Client: How does a nanobody grip a surface crowded with carboxylates, which are costly to pull out of water? My target is a DUF6894 domain-containing protein from the Rhizobium/Agrobacterium group.

The target sequence is: MTRYFFQIRRGGVTITDEEGDEFDSIDEAHANAIRAVRELLAARIKNGAMILDEHMEIRDETGALVVAVSFHDVIKRHLGR

The starting nanobody is: EVQLVESGGGLVQAGGSLGLSCSASGLNSSLGKYGWYRQAPGKQREFVARIGTRGSTDYADTVKGRFTISRDNAKNTVYLQMNSLKPEDTAVYYCSSRRLPLPEYWGQGTLVTVSS

Predicted complex (target, then binder):
């Protein structure tokens, strides 16, 4: 298993993950991040909150950015054209 | 709106065993991390055990080999099996869950008293 760190970036503000979580692959970590973003978006809609342009960044143990998940891109996949 | 409710606390004699459970509502396993912490009277809250999304575990040195954290995702429940209890284990035990990287949600705590 490899440890990945999940952080949210909103403009110039970053909400960090100092603990991380272990996954068998980056593909699993990425899928987990997408699921997490969907849940956060659902909660914001349920509470009447604005959906802002945010990204969930997945970083490795060296601090390198491996992949980013855009909140706007995730919600777009659930919108009709 | 995440709620965590601990149960299973009580009075137990030293050397005994006790199982705690923590029921979560409004969470799912996508961020998946759960933890147990404890706070003894007059002391700061301390880490006890943690279980990750894929089931990896981590324990405080003071409880290794005596306590076991586990999870049942079908029931949204996290467990702490406490064996070989000592009076030093007396504390209010708190369940936590974290939707990364947001602040942790906390339960109300359950009191464990270990008598000598």
């Amino acid at each position: 298993m490899t440890r990945y760190f999940f952080q949210i970036r909103r403009g110039g503000v970053t909400i960090t993950d100092e603990e991380g979580d272990e996954f068998d692959s980056i593909d699993e970590a990425h899928a987990n991040a997408i699921r997490a973003v969907r849940e956060l978006l659902a909660a914001r809609i349920k509470n009447g909150a604005m959906i802002l342009d945010e990204h969930m960044e997945i970083r490795d143990e060296t601090g390198a950015l491996v992949v980013a998940v855009s909140f706007h891109d995730v919600i777009k996949r659930h919108l009709g054209r | 709106e995440v709620q965590l409710v601990e149960s299973g606390g009580g009075l137990v004699q030293a050397g005994g065993s006790l199982g705690l459970s923590c029921s979560a509502s409004g969470l799912n396993s996508s961020l998946g991390k759960y933890g147990w912490y404890r706070q003894a009277p007059g002391k700061q809250r301390e880490f006890v055990a943690r279980i990750g999304t894929r089931g990896s575990t981590d324990y405080a040195d003071t409880v290794k080999g005596r306590f076991t954290i586990s999870r049942d995702n079908a029931k949204n429940t996290v467990y702490l099996q406490m064996n070989s209890l000592k009076p030093e284990d007396t504390a209010v035990y708190y369940c936590s869950s974290r939707r990364l990287p947001l602040p942790e949600y906390w339960g109300q705590g359950t009191l464990v008293t270990v008598s000598s």

Consultant: Buried carboxylates generally need charged or hydrogen-bonding partners. This site has a run of them along a loop and strand, beside a helix and some hydrophobic side chains. Every structure and binding effect discussed here is a computed prediction rather than a measurement. Numbering runs sequentially along each chain, without an antibody scheme.

Client: What does R54A do, in CDR2?

Consultant: It is predicted to improve binding. The binder's Arg54 forms salt bridges with the target's Asp24 and Glu28 and lies against Met1 and Phe23. Alanine keeps only Phe23. The contacts don't explain the gain, though a long, flexible arginine may cost more to immobilize than it repays. This becomes the best design so far, the base for further variants until another beats it.

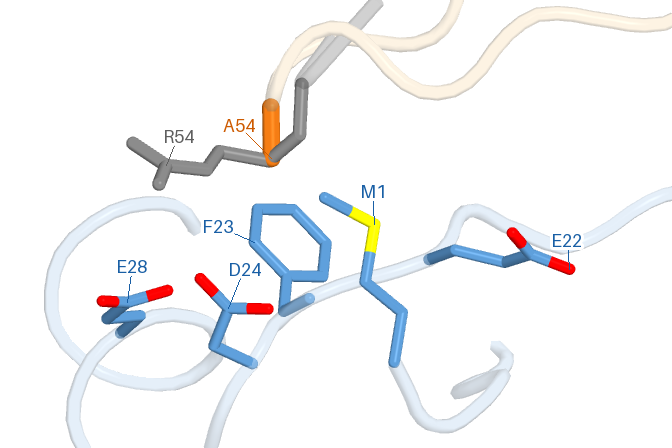
R54A near the target's Phe23, Asp24 and Glu28, with the old side chain gray, the new one orange and target residues blue. The close-ups each come from a single predicted structure, whose polar contacts are dashed; the description keeps to bonds found in a majority of the models.

Client: And S30F, in CDR1?

Consultant: The prediction is impaired binding. Ser30 has no lasting contact, while phenylalanine rests against Arg35 on the target helix. That contact may not compensate for a large hydrophobic ring in polar surroundings. Serine stays.

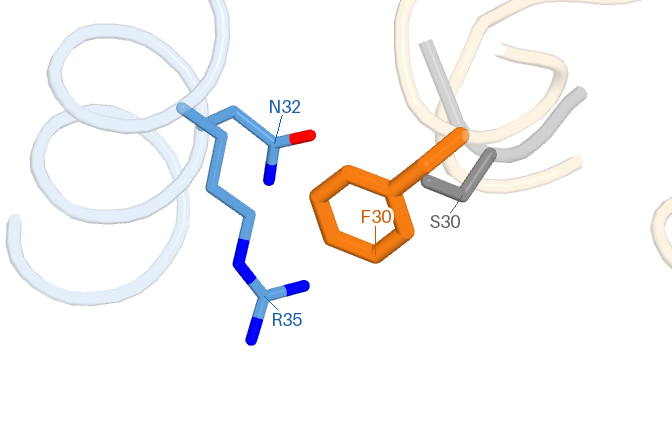
S30F beside the target's Asn32 and Arg35.

Client: What about S56H, in CDR2?

Consultant: This is predicted to impair binding. Histidine keeps serine's hydrogen bond and packing with the target's Glu22 and adds Met1, but the binder's Arg50 stops packing against target Glu19. The larger ring may nudge the loop out of place, so it is not kept.

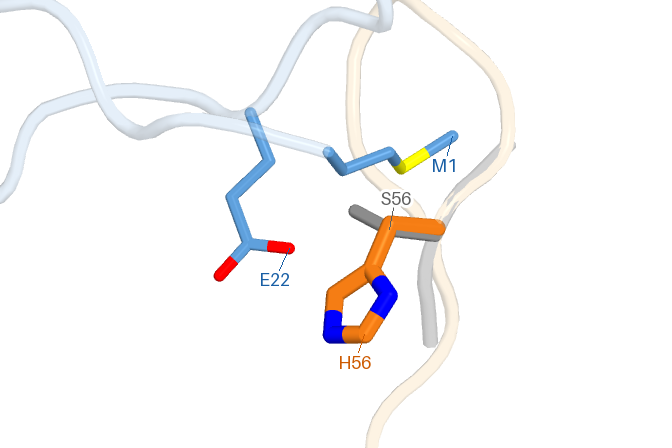
S56H with the target's Met1 and Glu22.

Client: Suppose CDR2 takes T53I?

Consultant: Binding is predicted to be greatly impaired, and no reliable bound arrangement emerges. Thr53 hydrogen-bonds to the target's Asp21 through both backbone and side chain, and touches Phe23. Isoleucine is similarly branched but bulkier and has no hydroxyl, which probably leaves the carboxylate short of a partner. Threonine remains.

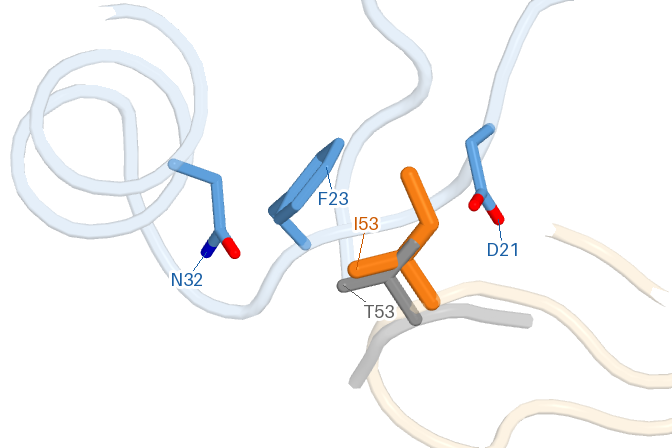
T53I near the target's Asp21, Phe23 and Asn32.

Client: How do L27H and K33N in CDR1 fare together with A54Y?

Consultant: They are predicted to impair binding severely, leaving the placement uncertain, and are dropped. Leu27 has no stable contact and Ala54 touches the target's Phe23. Lys33 does more, pairing with target Glu19, hydrogen-bonding to the Gly20 backbone and lying along Asp21. Shorter, neutral asparagine is a plausible culprit, but the mutations can't be separated.

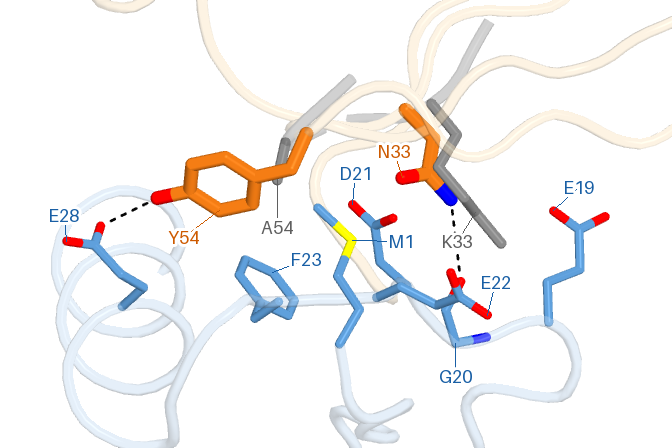
A54Y and K33N along the target's Glu19 to Phe23.

Client: What happens with S56N plus R98E, which is in CDR3?

Consultant: A large impairment of binding is predicted, with no trustworthy model of the complex. Ser56 hydrogen-bonds to the target's Glu22, and Arg98 forms a salt bridge with Glu19. Glutamate would put like charges together, a likely problem, although asparagine may contribute. Neither is kept.

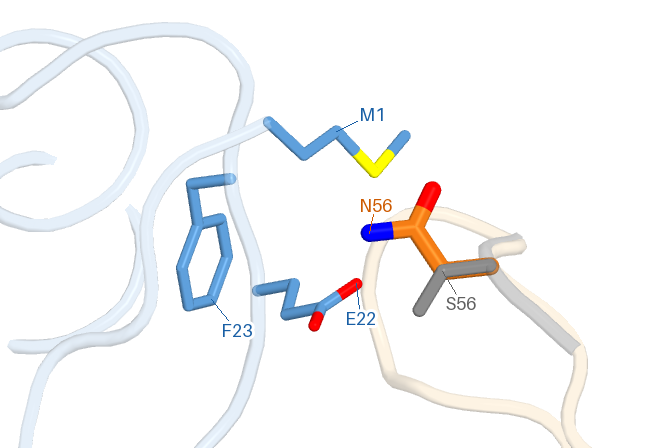
S56N near the target's Met1, Glu22 and Phe23, with the variant laid onto the earlier design's pose.

Client: And G52F and A54S in CDR2, with R99Y in CDR3?

Consultant: That variant is predicted to impair binding. Gly52 only grazes the target's Asp21, whereas phenylalanine covers Arg3, Asp21 and Glu22. Ser54 exchanges Phe23 for Met1 and Glu22, including a backbone-to-backbone hydrogen bond with Glu22. Tyr99 lies against target Ala36 and Glu39 but gives up arginine's salt bridge to Glu39. No single mutation can be blamed yet, and the set is discarded.

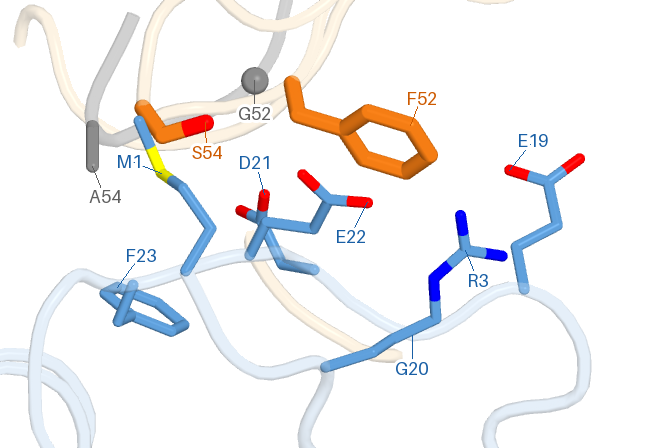
A54S and G52F beside the target's Met1, Arg3, Asp21 and Glu22.

Client: What about S56H with R99K and L102V in CDR3?

Consultant: Predicted binding is sharply impaired. His56 retains the hydrogen bond to the target's Glu22, Lys99 still pairs with Glu39, and Val102 reaches Ile15 where leucine had no regular partner. S56H is unfavorable alone, but these contacts don't account for so large a drop. The best design so far is unchanged.

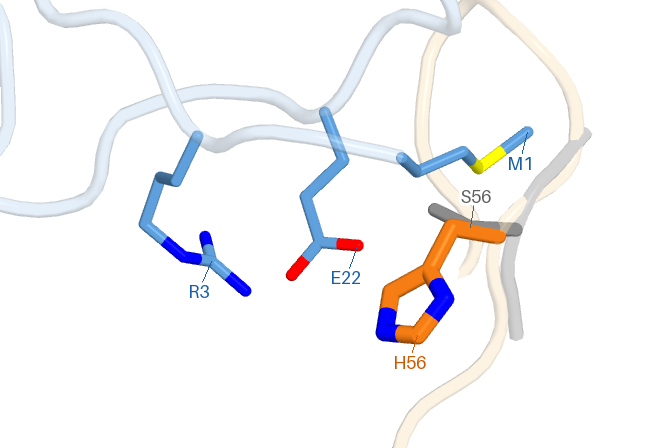
S56H near the target's Met1, Arg3 and Glu22.

Client: How about G52F with E104R, in CDR3?

Consultant: The pair is predicted to improve binding and becomes the best design so far. Phe52 again spreads over the target's Arg3, Asp21 and Glu22. Glu104 had no steady partner, while arginine forms a salt bridge with target Glu19. The nanobody shifts, so its Arg98 lets go of Glu19 and its Ala54 gains a backbone hydrogen bond with Glu22. Broader packing and a charge better suited to an acidic surface could both help, but neither is isolated.

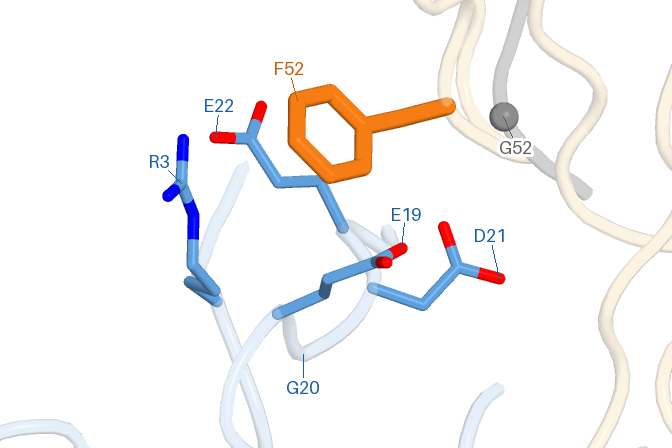
G52F with the target's Arg3, Asp21 and Glu22.

Client: What does R99Y do alone on that design?

Consultant: It is predicted to impair binding. Tyrosine keeps contact with the target's Ala36 and hydrogen-bonds to its backbone, but the Glu39 salt bridge goes. The binder's Leu27 and Asn28 also lose Glu39, suggesting that the ring disturbs how CDR1 meets the helix. Tyrosine is not adopted.

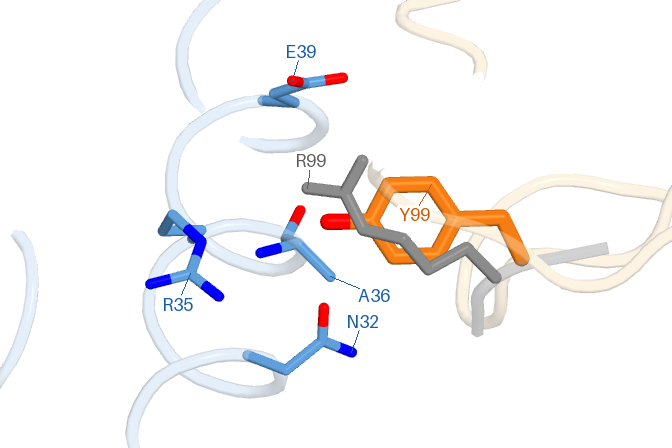
R99Y against the target helix at Arg35, Ala36 and Glu39.

Client: And K33Y with F52K?

Consultant: Here binding is predicted to be badly impaired, and the model finds no convincing placement. Both are dropped. Tyrosine cannot reproduce Lys33's salt bridge to the target's Glu19, and lysine lacks the flat face that Phe52 lays over Arg3, Asp21 and Glu22. Moving the positive charge elsewhere seems no substitute, although either mutation could be responsible.

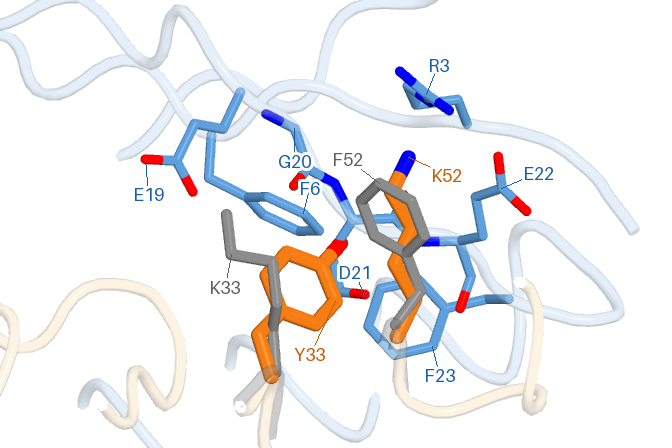
F52K and K33Y near the target's Arg3 and Glu19 to Glu22, with the variant laid onto the earlier design's pose.

Client: What if R99I is combined with R104L?

Consultant: Impaired binding is the prediction, so both arginines stay. Ile99 keeps the target's Ala36 without the Glu39 salt bridge, and Leu104 gives up Glu19 and finds no replacement. Nearby CDR3 residues pick up target Ile15 and Asp17, apparently too little to offset removing two positive charges together.

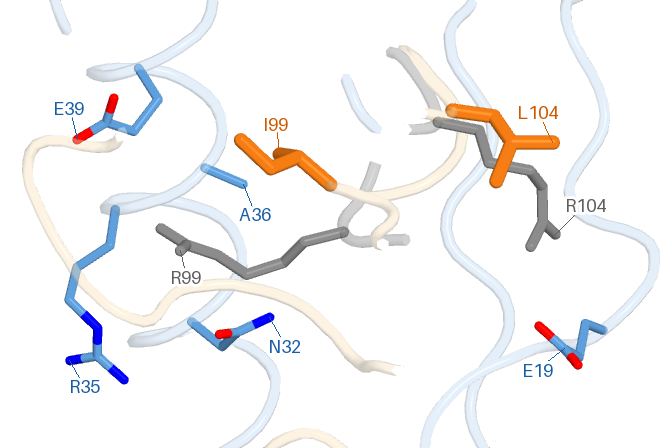
R99I and R104L with the target's Glu19, Ala36 and Glu39.

Client: How does R50K, in CDR2, compare?

Consultant: Lysine is predicted to impair binding and is not kept. Like arginine, it packs against the target's Glu19 and forms a salt bridge, so the contacts give no explanation. Arginine's flat guanidinium group may simply meet the carboxylate with better geometry.

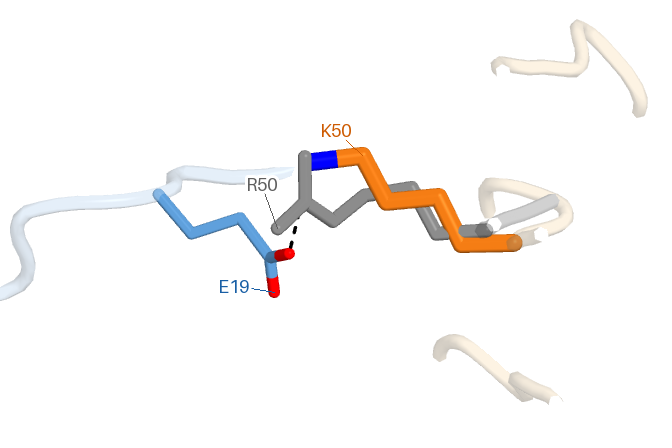
R50K beside the target's Glu19.

Client: What about G32Q in CDR1, with R99L and P101A in CDR3?

Consultant: Together they are predicted to improve binding, giving a new best design so far. Gly32 just brushed the target's Asp21, and glutamine makes no consistent contact. Leu99 trades Ala36 and the Glu39 salt bridge for hydrophobic Leu40. Pro101 sat among target Ile8, Ala36, Val37, Leu40, Met56 and Phe71, whereas alanine touches only Asp17.

The nanobody shifts too. Its Leu100 reaches target Ala36, Leu31 meets Glu39, and Arg98 regains Glu19. Removing proline may let CDR3 settle differently, but the credit belongs to the combination.

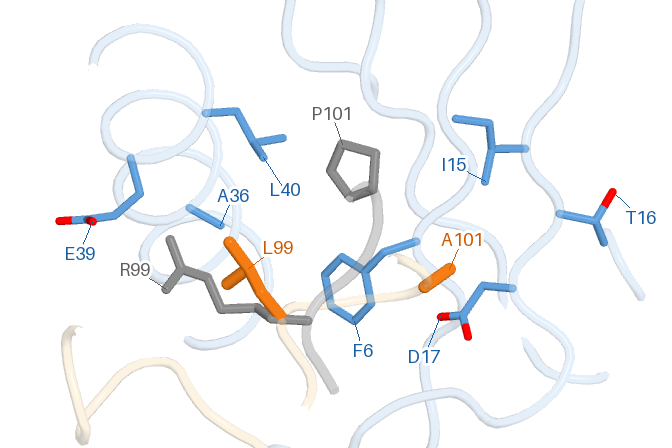
P101A and R99L near the target's Asp17, Ala36, Glu39 and Leu40, with the old binder laid onto the new pose.

Client: And A54Y with R98H?

Consultant: These are predicted to impair binding greatly, and neither is carried forward. Tyr54 keeps the target's Phe23 and hydrogen-bonds to Glu28 but loses Met1, while the binder's Thr53 loses Phe23. His98, probably neutral, offers target Glu19 only a hydrogen bond in place of a salt bridge. Crowding in CDR2, lost charge or both could be at work.

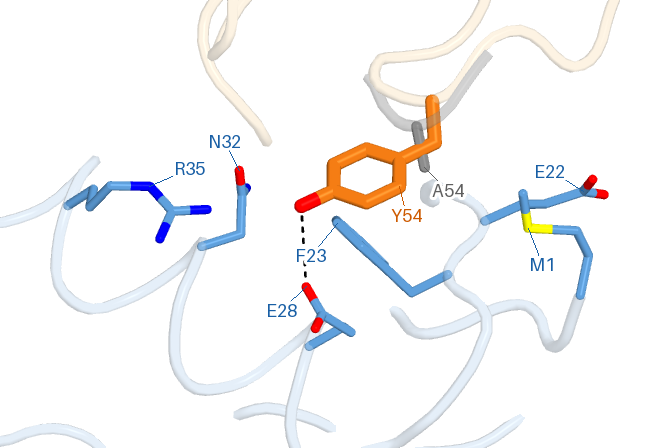
A54Y near the target's Met1, Phe23 and Glu28.

Client: What does L100A do, in CDR3?

Consultant: The mutation is predicted to impair binding. Leu100 nestles against the target's Phe6, Ala36 and Met56, while alanine reaches only Met56. The shorter side chain probably leaves this hydrophobic patch underfilled, so leucine stays.

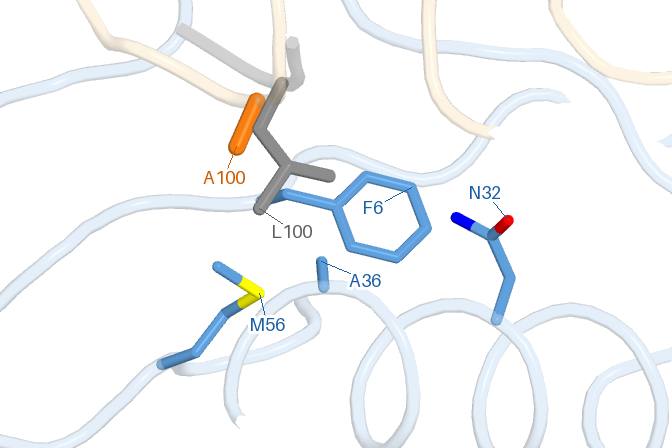
L100A with the target's Phe6, Ala36 and Met56.

Client: Which design comes out best overall?

Consultant: The one carrying G32Q, G52F, R54A, R99L, P101A and E104R. It is predicted to bind far better than the start, and its interface is modelled with confidence.

Its sequence is: EVQLVESGGGLVQAGGSLGLSCSASGLNSSLQKYGWYRQAPGKQREFVARIFTAGSTDYADTVKGRFTISRDNAKNTVYLQMNSLKPEDTAVYYCSSRLLALPRYWGQGTLVTVSS

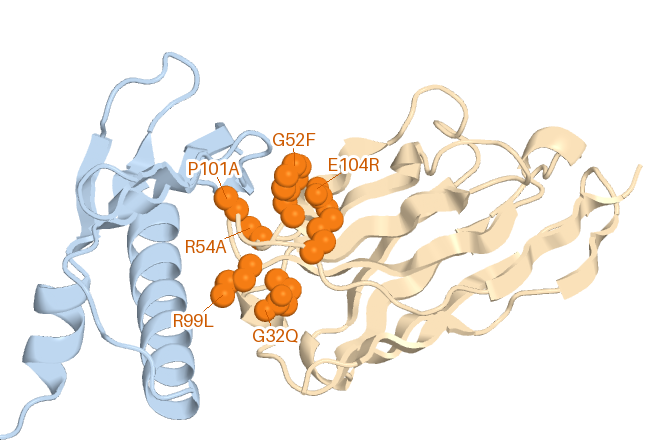
The whole final complex, with the target pale blue, the binder pale orange and side chains that differ from the start as orange spheres.

Client: So what does this target want from a binder?

Consultant: The predictions favor positive charges around the target's Glu19, supplied by the binder's Lys33, Arg50, Arg98 and Arg104. Only position 50 is tested alone, and there arginine beats lysine. Along the target strand, they favor small polar side chains, Thr53 for Asp21 and Ser56 for Glu22, beside a compact Ala54. On the hydrophobic patch, they favor Leu100 against target Phe6, Ala36 and Met56. Phe52 over the strand and Leu99 against target Leu40 also fit, though their support comes only from combinations.

They argue against losing the hydroxyl at binder position 53, shrinking Leu100, or placing rings at 30, 56 or 99. Variants that strip positive charge from Glu19's partners also fare poorly. Yet not every carboxylate needs a salt bridge, since the best design gives up those to the target's Asp24, Glu28 and Glu39.